# Reshaping a nanobody against a Sphingobacterium lipocalin-like protein

The target, a lipocalin-like protein from Sphingobacterium: MITQLQKQYGGTWIDRKTTRCLQITFDNDQFVTIIDWTRKYQSREHGDVYKAYIKKDTLVMPEDKDHHAPYSEITIENNKLIYRTKSTGIQKISIWDKQVFSRK

The starting nanobody: EVQLVESGGGLVQPGGSLRLSCAASGRTFSIYEMGWFRQAPGQEREFVALIKLIGGSTDYSDSAKGRFTISRDNAKNTVYLQMNSLKPEDTGVYFCAASDPRRDDVIYWGQGTQVTVSS

Co-folded model of the target and the binder:
């Protein structure tokens, strides 16, 4: 189970439109660590680092209002990584934003 | 940590055109959605237009549809609002807004640029 998820999710992903990169590393059977940087502006060493929970076949980042962290989900569909974030846009209306990444 | 600076406002006659610009600086690579709001004296700030920086989808208020066009120059971190067929009702201060979907409930605002449509 975890070995299959490591093969599906593990490694480095890029959104070529923005140069946003995600490096996903499995810590254990409950969490992954994500390093999140934008290659045009940052090296990986200066990227954001956060955890996601493994829930079945989905990686989940729970909402944390105290730190302005929105609820997010990451899935794999047709060999693409789909990053969905439920946040508030400039109209203060809750929306789902979607960003698609390819393996690097 | 994002700063927004509007420009391009001014005085124009009814039926005229203006192009507003909004330049973003600072942590701009995190911005995912930008747009325009306007506020007339004694009124609440109202939505005009937005553009999503991934995919480029746009949305407009009913009053803006068909007359205004929002666009973006990704290389310059700049968003434009082309305003055509201007009416006196379009008079107000136009504010640029931006959000980062990774920072919920945080909206960045510019200081505004005055647009006056009058004979």
């Amino acid at each position: 189970m975890i070995t299959q998820l490591q093969k599906q999710y593990g490694g480095t992903w890029i959104d070529r439109k923005t140069t946003r990169c995600l490096q996903i590393t499995f810590d254990n059977d409950q969490f992954v660590t994500i390093i999140d940087w934008t290659r045009k502006y940052q090296s990986r060493e200066h990227g954001d680092v956060y955890k996601a929970y493994i829930k079945k076949d989905t990686l989940v980042m729970p909402e944390d209002k105290d730190h302005h962290a929105p609820y997010s989900e990451i899935t794999i569909e047709n060999n693409k990584l789909i990053y969905r974030t439920k946040s508030t846009g400039i109209q203060k209306i809750s929306i789902w934003d979607k960003q698609v990444f390819s393996r690097k | 940590e994002v700063q927004l600076v509007e420009s391009g406002g001014g005085l124009v006659q009814p039926g005229g055109s203006l192009r507003l610009s909004c330049a973003a600086s600072g942590r701009t690579f995190s911005i995912y959605e930008m747009g325009w709001f306007r506020q007339a004296p004694g009124q609440e700030r109202e939505f005009v237009a937005l553009i999503k920086l991934i995919g480029g989808s746009t949305d407009y208020s009913d009053s803006a549809k068909g007359r205004f066009t929002i666009s973006r120059d990704n290389a310059k971190n700049t968003v434009y609002l082309q305003m055509n067929s201007l009416k006196p009702e379009d008079t107000g201060v136009y504010f640029c807004a931006a959000s980062d979907p990774r920072r919920d409930d945080v909206i960045y605002w510019g200081q505004g640029t005055q647009v006056t449509v009058s004979s």

The site is mostly β-strand, with flanking loops. On the target, it includes the acidic Asp36, Asp48 and Asp97, the basic Arg20, a patch around Tyr41, and the stretches His68–Pro70 and Ser87–Lys92. All three nanobody CDRs and part of the framework touch it. Numbering runs sequentially along each chain rather than by an antibody scheme.

Every structure and effect here comes from comparing computed models, not from measurement.

## I107V

With I107V, predicted binding is weaker than for the starting design. Ile107, in CDR3, rests against the target's Ile90 and Lys92. Valine is just one carbon smaller, yet the variant cannot be placed reliably, so the cause is unclear.

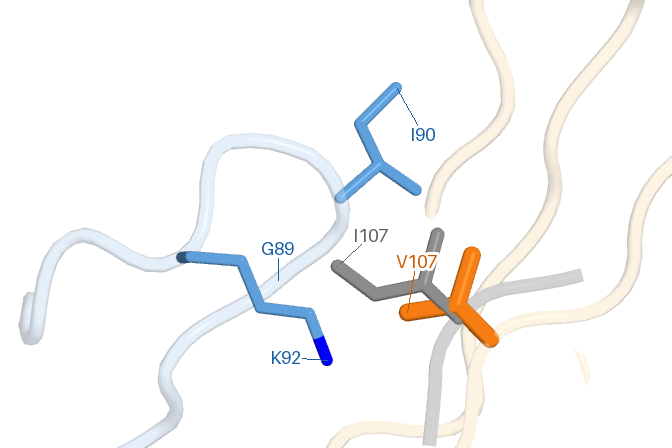
I107V near target Gly89, Ile90 and Lys92, with the old side chain gray, the new one orange and the target's residues blue. These views use one predicted model apiece and draw its polar contacts as dashes; only those that persist from model to model count as bonds in the text.

## F29E

F29E is predicted to destabilize the complex. The CDR1 phenylalanine lies against target Thr38, Tyr41 and Gln42, whereas the glutamate variant finds no convincing binding mode. A carboxylate is probably a poor replacement for a ring on this uncharged patch.

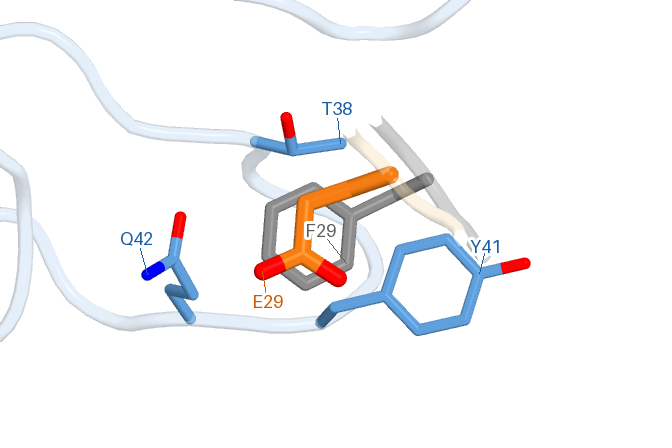
F29E, laid onto the earlier design's pose, with target Thr38, Tyr41 and Gln42.

## P101I

P101I is predicted to boost binding. In CDR3, Pro101 only grazes target Pro70, Thr85, Ser87 and Asp97, while isoleucine settles against Thr85 and Asp97. Its branched side chain plausibly fills space that the proline ring leaves open. This variant becomes the running best.

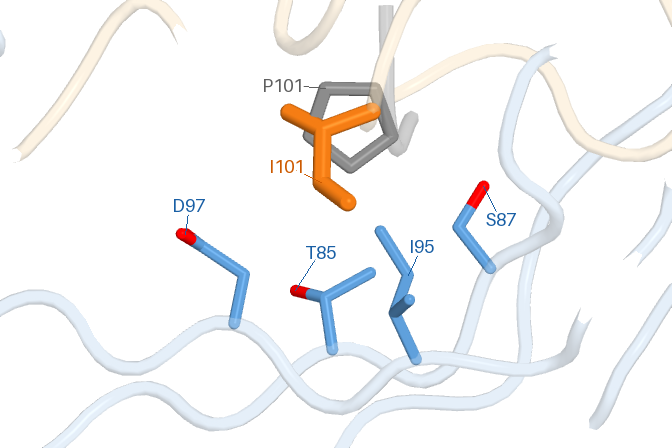
P101I with target Thr85, Ser87, Ile95 and Asp97.

## K52R/I107L

For K52R/I107L, predicted binding is weaker. Lys52 in CDR2 has no consistent partner in the running best, and arginine merely brushes target Ile95. Leu107 meets target Ile90 as isoleucine does. These contacts do not explain the loss, and neither substitution is kept.

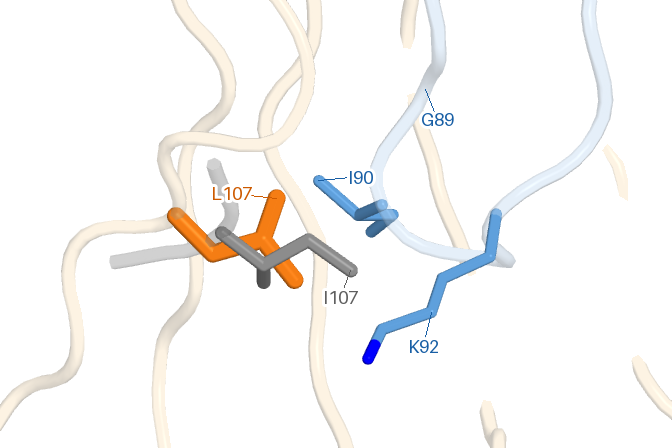
I107L beside target Gly89, Ile90 and Lys92.

## F29E with Ile101 in place

On the P101I background, F29E is predicted to diminish binding. This time the glutamate can be placed, and it touches target Thr38 and Tyr41 just as phenylalanine does. Reaching the same neighbours is apparently not enough, perhaps because partly burying a charge costs more than burying a ring.

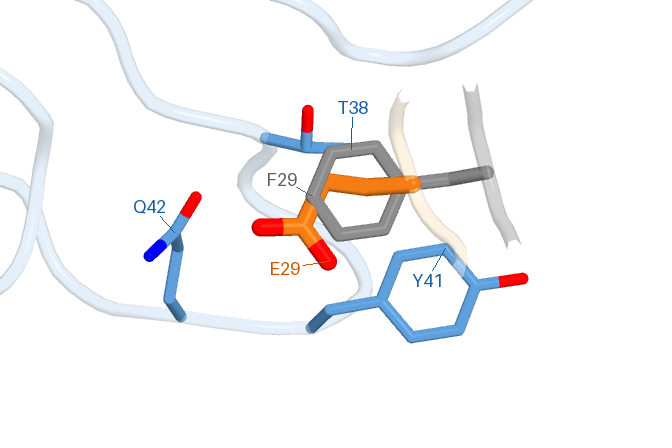
F29E against target Thr38, Tyr41 and Gln42.

## Y32R/R102L/D104S

Together, Y32R/R102L/D104S are predicted to destabilize the complex. In CDR1, Arg32 trades tyrosine's contact with target Ile95 for a salt bridge to Asp97. In CDR3, Leu102 stays against target Arg20 without arginine's like charge. Ser104 hydrogen-bonds to target Glu63, which aspartate would repel, but loses the bonds to Thr88. The binder's Phe29 also shifts from target Tyr41 toward Thr18 and Arg20. The electrostatics look better on paper, but the variant is set aside.

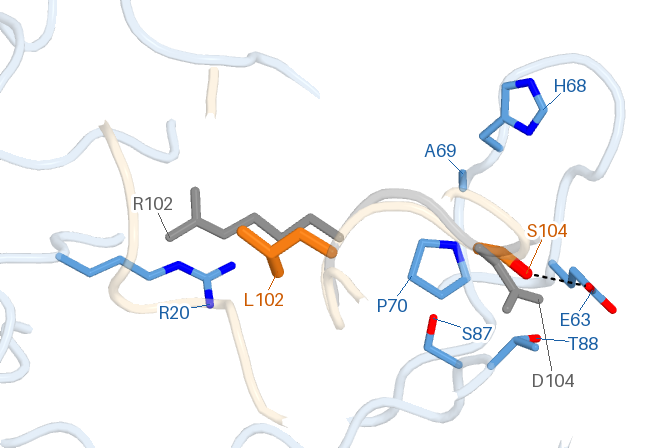
D104S and R102L among target residues including Arg20, Glu63, His68 and Thr88.

## T28I/Y32R/D104S

T28I/Y32R/D104S is predicted to stabilize the complex. Thr28 in CDR1 has no regular partner, whereas isoleucine leans on target Tyr41. Arg32 pairs with target Asp97 while retaining contact with Ile95. Ser104 gives up the hydrogen bonds to target Thr88, but keeps the backbone bonds to His68 and removes a negative charge near Glu63.

The difference from the previous variant lies in gaining Ile28, keeping Arg102, or both. All three substitutions enter the running best.

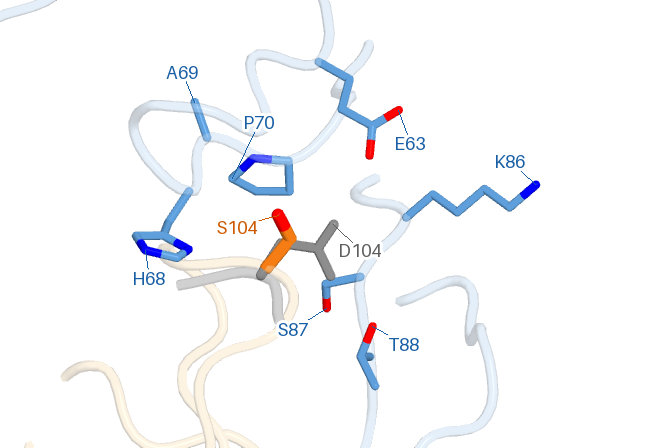
D104S with target residues including Glu63, His68, Pro70 and Thr88.

## F29N/I101F/I107V

Predicted binding is weaker with F29N/I101F/I107V. Asn29 hydrogen-bonds to target Gln42 but abandons the ring's packing against Thr38 and Tyr41. Phe101 contacts target Arg20 instead of Thr85 and Asp97, while Val107 preserves the contacts with Ile90 and Lys92. Lost packing is a plausible cause, though the blame cannot be apportioned.

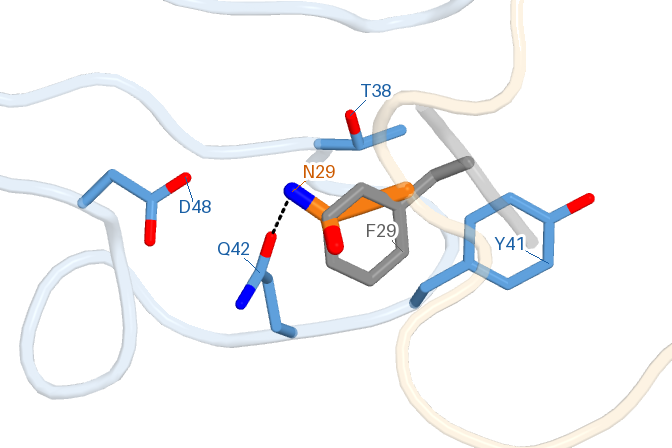
F29N near target Thr38, Tyr41, Gln42 and Asp48.

## R102L/R103S/I107E

R102L/R103S/I107E is predicted to diminish binding sharply, and no credible complex emerges. In the running best, Arg102 forms salt bridges with target Asp36 and Asp48, Arg103 skims His68 and Pro70, and Ile107 lies on Ile90 and Lys92. Stripping positive charge from CDR3 while putting a carboxylate by a hydrophobic contact may be too much at once.

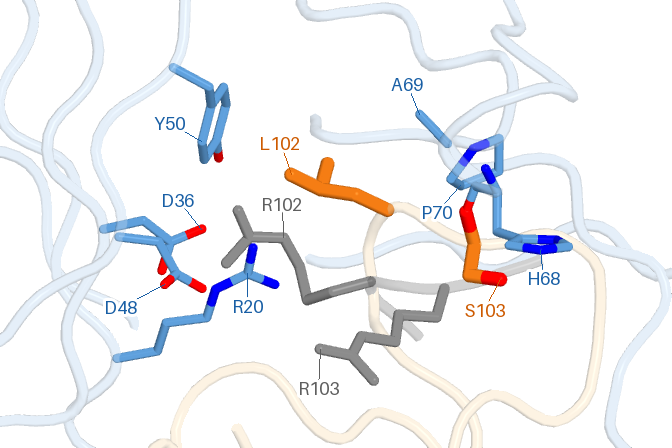
R102L and R103S with target residues including Arg20, Asp36, Asp48 and His68.

## R102L

On its own, R102L makes predicted binding weaker. The salt bridges to target Asp36 and Asp48 vanish, and leucine makes only glancing contact with Arg20, His68 and Pro70. The binder's Arg32 now hydrogen-bonds to target Gln99 but also approaches Arg20. Arginine at 102 therefore seems worth keeping despite the like charge nearby, in line with both earlier variants containing Leu102.

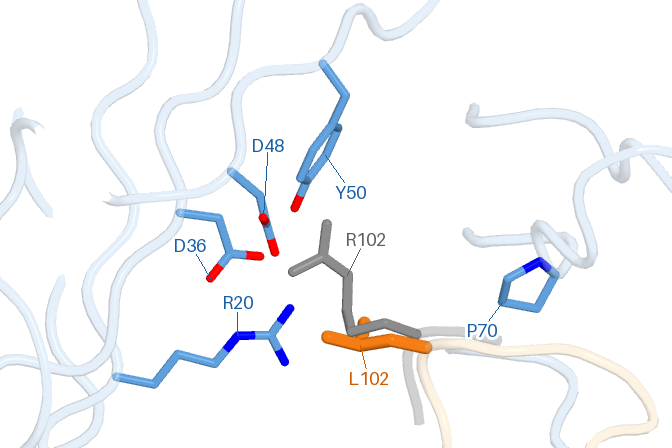
R102L with target Arg20, Asp36, Asp48, Tyr50 and Pro70.

## R32I/A97L/I101L

The R32I/A97L/I101L variant is predicted to destabilize the complex severely, and its position on the target is unresolved. Isoleucine cannot reproduce Arg32's salt bridge to target Asp97. Leucine may crowd the spot where the binder's small Ala97 meets target Ile90, and Leu101 reshapes the side chain facing target Thr85. Any of these could contribute.

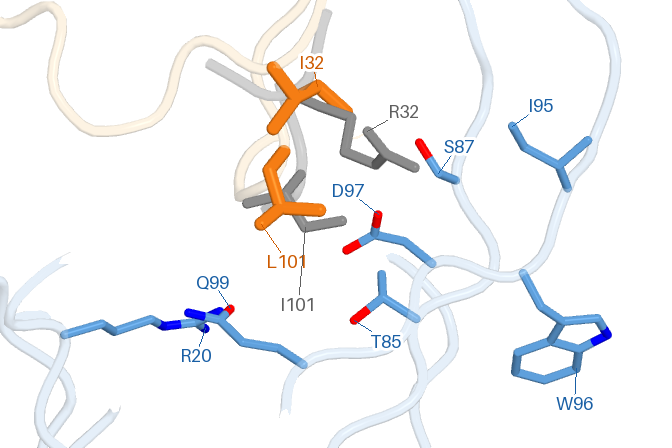
I101L and R32I near target residues including Thr85, Ile95 and Asp97.

## S30R/D105G

With S30R/D105G, predicted binding is stronger. Ser30 in CDR1 has no lasting contact, but arginine reaches target Asp48, taking over a salt bridge from the binder's Arg27. In CDR3, Asp105's hydrogen bond to target Thr88 gives way to a backbone-to-backbone bond from glycine, and Ser104 also bonds to that residue's backbone. Glycine's flexibility may let the loop lie closer to the strand.

In CDR2, Lys52 gains a salt bridge to target Asp97 and Ile54 reaches Gln99. Meanwhile, the binder's Phe37 leaves target Gln91, and Ile101 leaves target Asp97. The pair joins the running best, with neither substitution's share isolated.

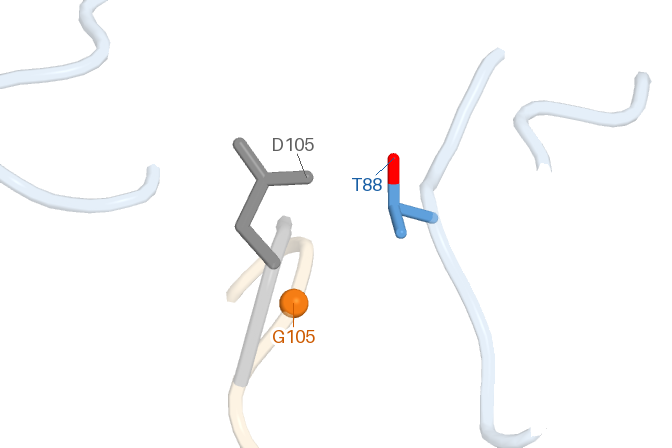
D105G next to target Thr88.

## G105F

Predicted binding is far weaker after G105F. The ring touches target Thr88, but the backbone hydrogen bond is gone, and the binder's Ser104 loses contact with target Pro70. A bulky side chain here probably prevents the close approach that backbone pairing requires.

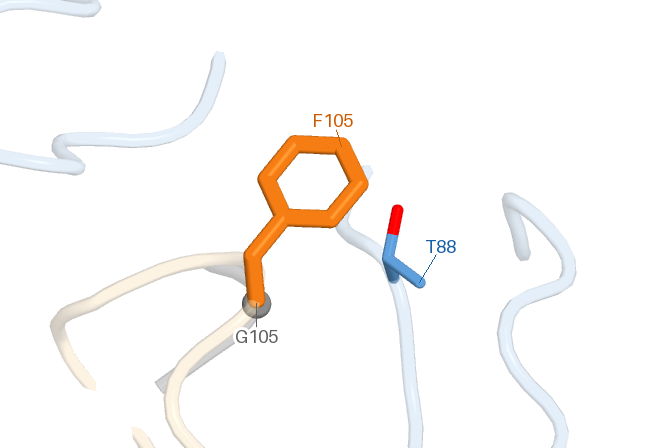
G105F next to target Thr88.

## I28V

I28V leaves predicted binding essentially unchanged. Valine sits against target Tyr41 as isoleucine does, suggesting that the extra carbon adds little. The running best retains Ile28.

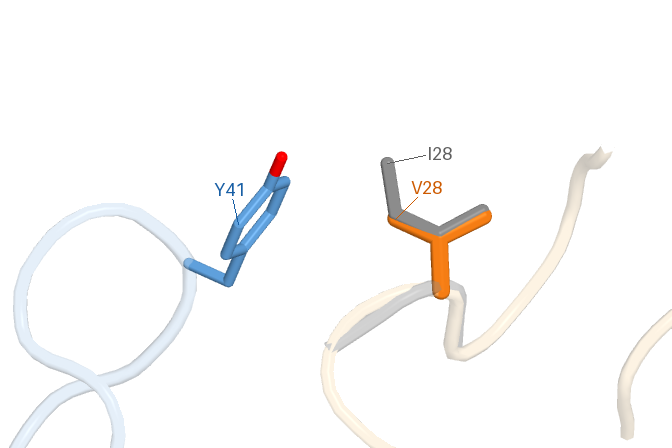
I28V beside target Tyr41.

## S99D/V106L

The CDR3 pair S99D/V106L is predicted to diminish binding. Asp99 stays against target Gly89, bringing a charge with no evident partner, and Leu106 loses valine's contact with target His68. The binder's Gly105 still bonds to target Thr88, though no longer backbone to backbone, and CDR2 lets go of target Asp97 and Gln99. Renewed packing by the binder's Phe37 and Ile101 apparently does not compensate.

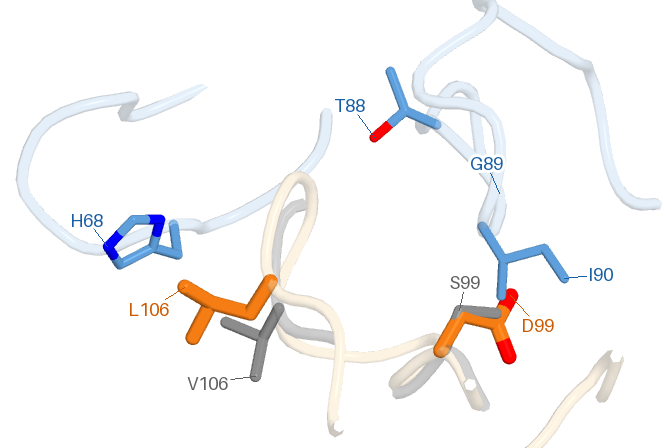
S99D and V106L with target His68, Thr88, Gly89 and Ile90.

## I28L

I28L is predicted to destabilize the complex. Leucine still touches target Tyr41, so the contacts offer no explanation. Since valine is tolerated, the position may prefer a hydrophobic side chain branched at the β-carbon.

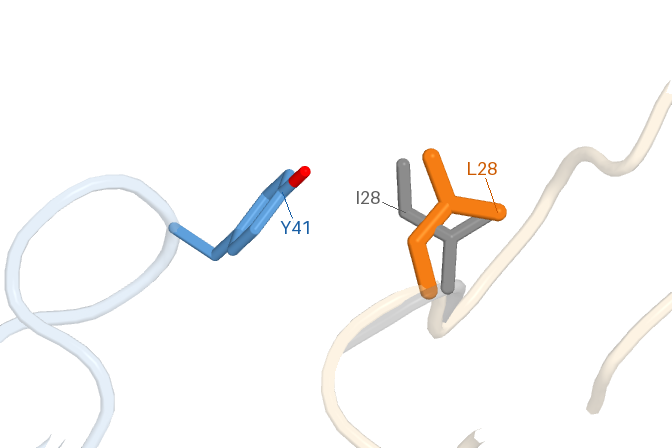
I28L beside target Tyr41.

## G35K/A98I

G35K/A98I is predicted to diminish binding greatly, leaving no dependable model of the complex. Gly35 in CDR1 and Ala98 in CDR3 both lie just within reach of target Ile90. Larger side chains could crowd that residue or disturb the nanobody's own core.

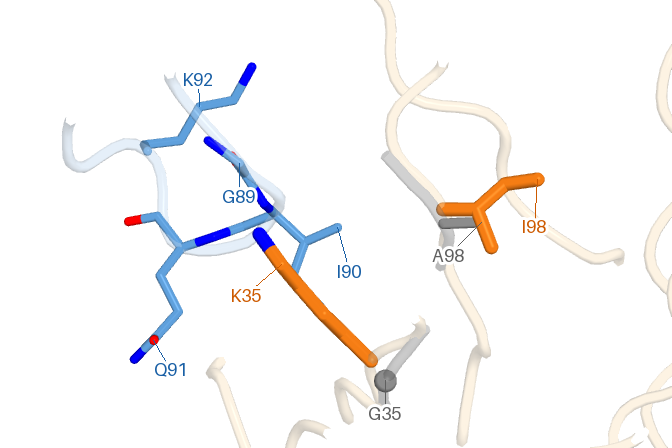
G35K and A98I, laid onto the earlier design's pose, with target Gly89, Ile90, Gln91 and Lys92.

## The final design

The best design overall carries T28I/S30R/Y32R/P101I/D104S/D105G. Its predicted binding is much stronger than the starting nanobody's, and the interface is modelled with moderate confidence.

Final sequence: EVQLVESGGGLVQPGGSLRLSCAASGRIFRIREMGWFRQAPGQEREFVALIKLIGGSTDYSDSAKGRFTISRDNAKNTVYLQMNSLKPEDTGVYFCAASDIRRSGVIYWGQGTQVTVSS

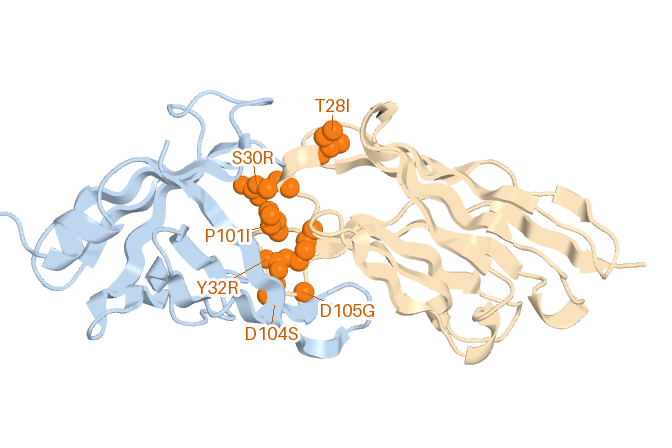
The whole final complex, with the target pale blue, the binder pale orange and the side chains that differ from the start as orange spheres.

## What this target wants

The predictions favor positive charge facing the target's aspartates: binder Arg102 at Asp36 and Asp48, Arg30 at Asp48, and Arg32 and Lys52 at Asp97. Of these, only Arg102 has the support of a single substitution.

They also favor well-fitted hydrophobic side chains: Phe29 and either isoleucine or valine at 28 against target Tyr41, isoleucine at 101, and Ile107 against target Ile90. The binder's Phe37, Phe47, Leu50 and Ala97 complete the packing around target Ile90 and Gln91. Small, uncharged residues at 104 and 105 appear to suit backbone hydrogen bonding with target His68 and Thr88.

The models argue against glutamate at 29, leucine at 28 or 102, valine at 107 and bulk at 105. Judging only from combined substitutions, they also discourage enlarging the binder's small residues at 35, 97 and 98, close to target Ile90.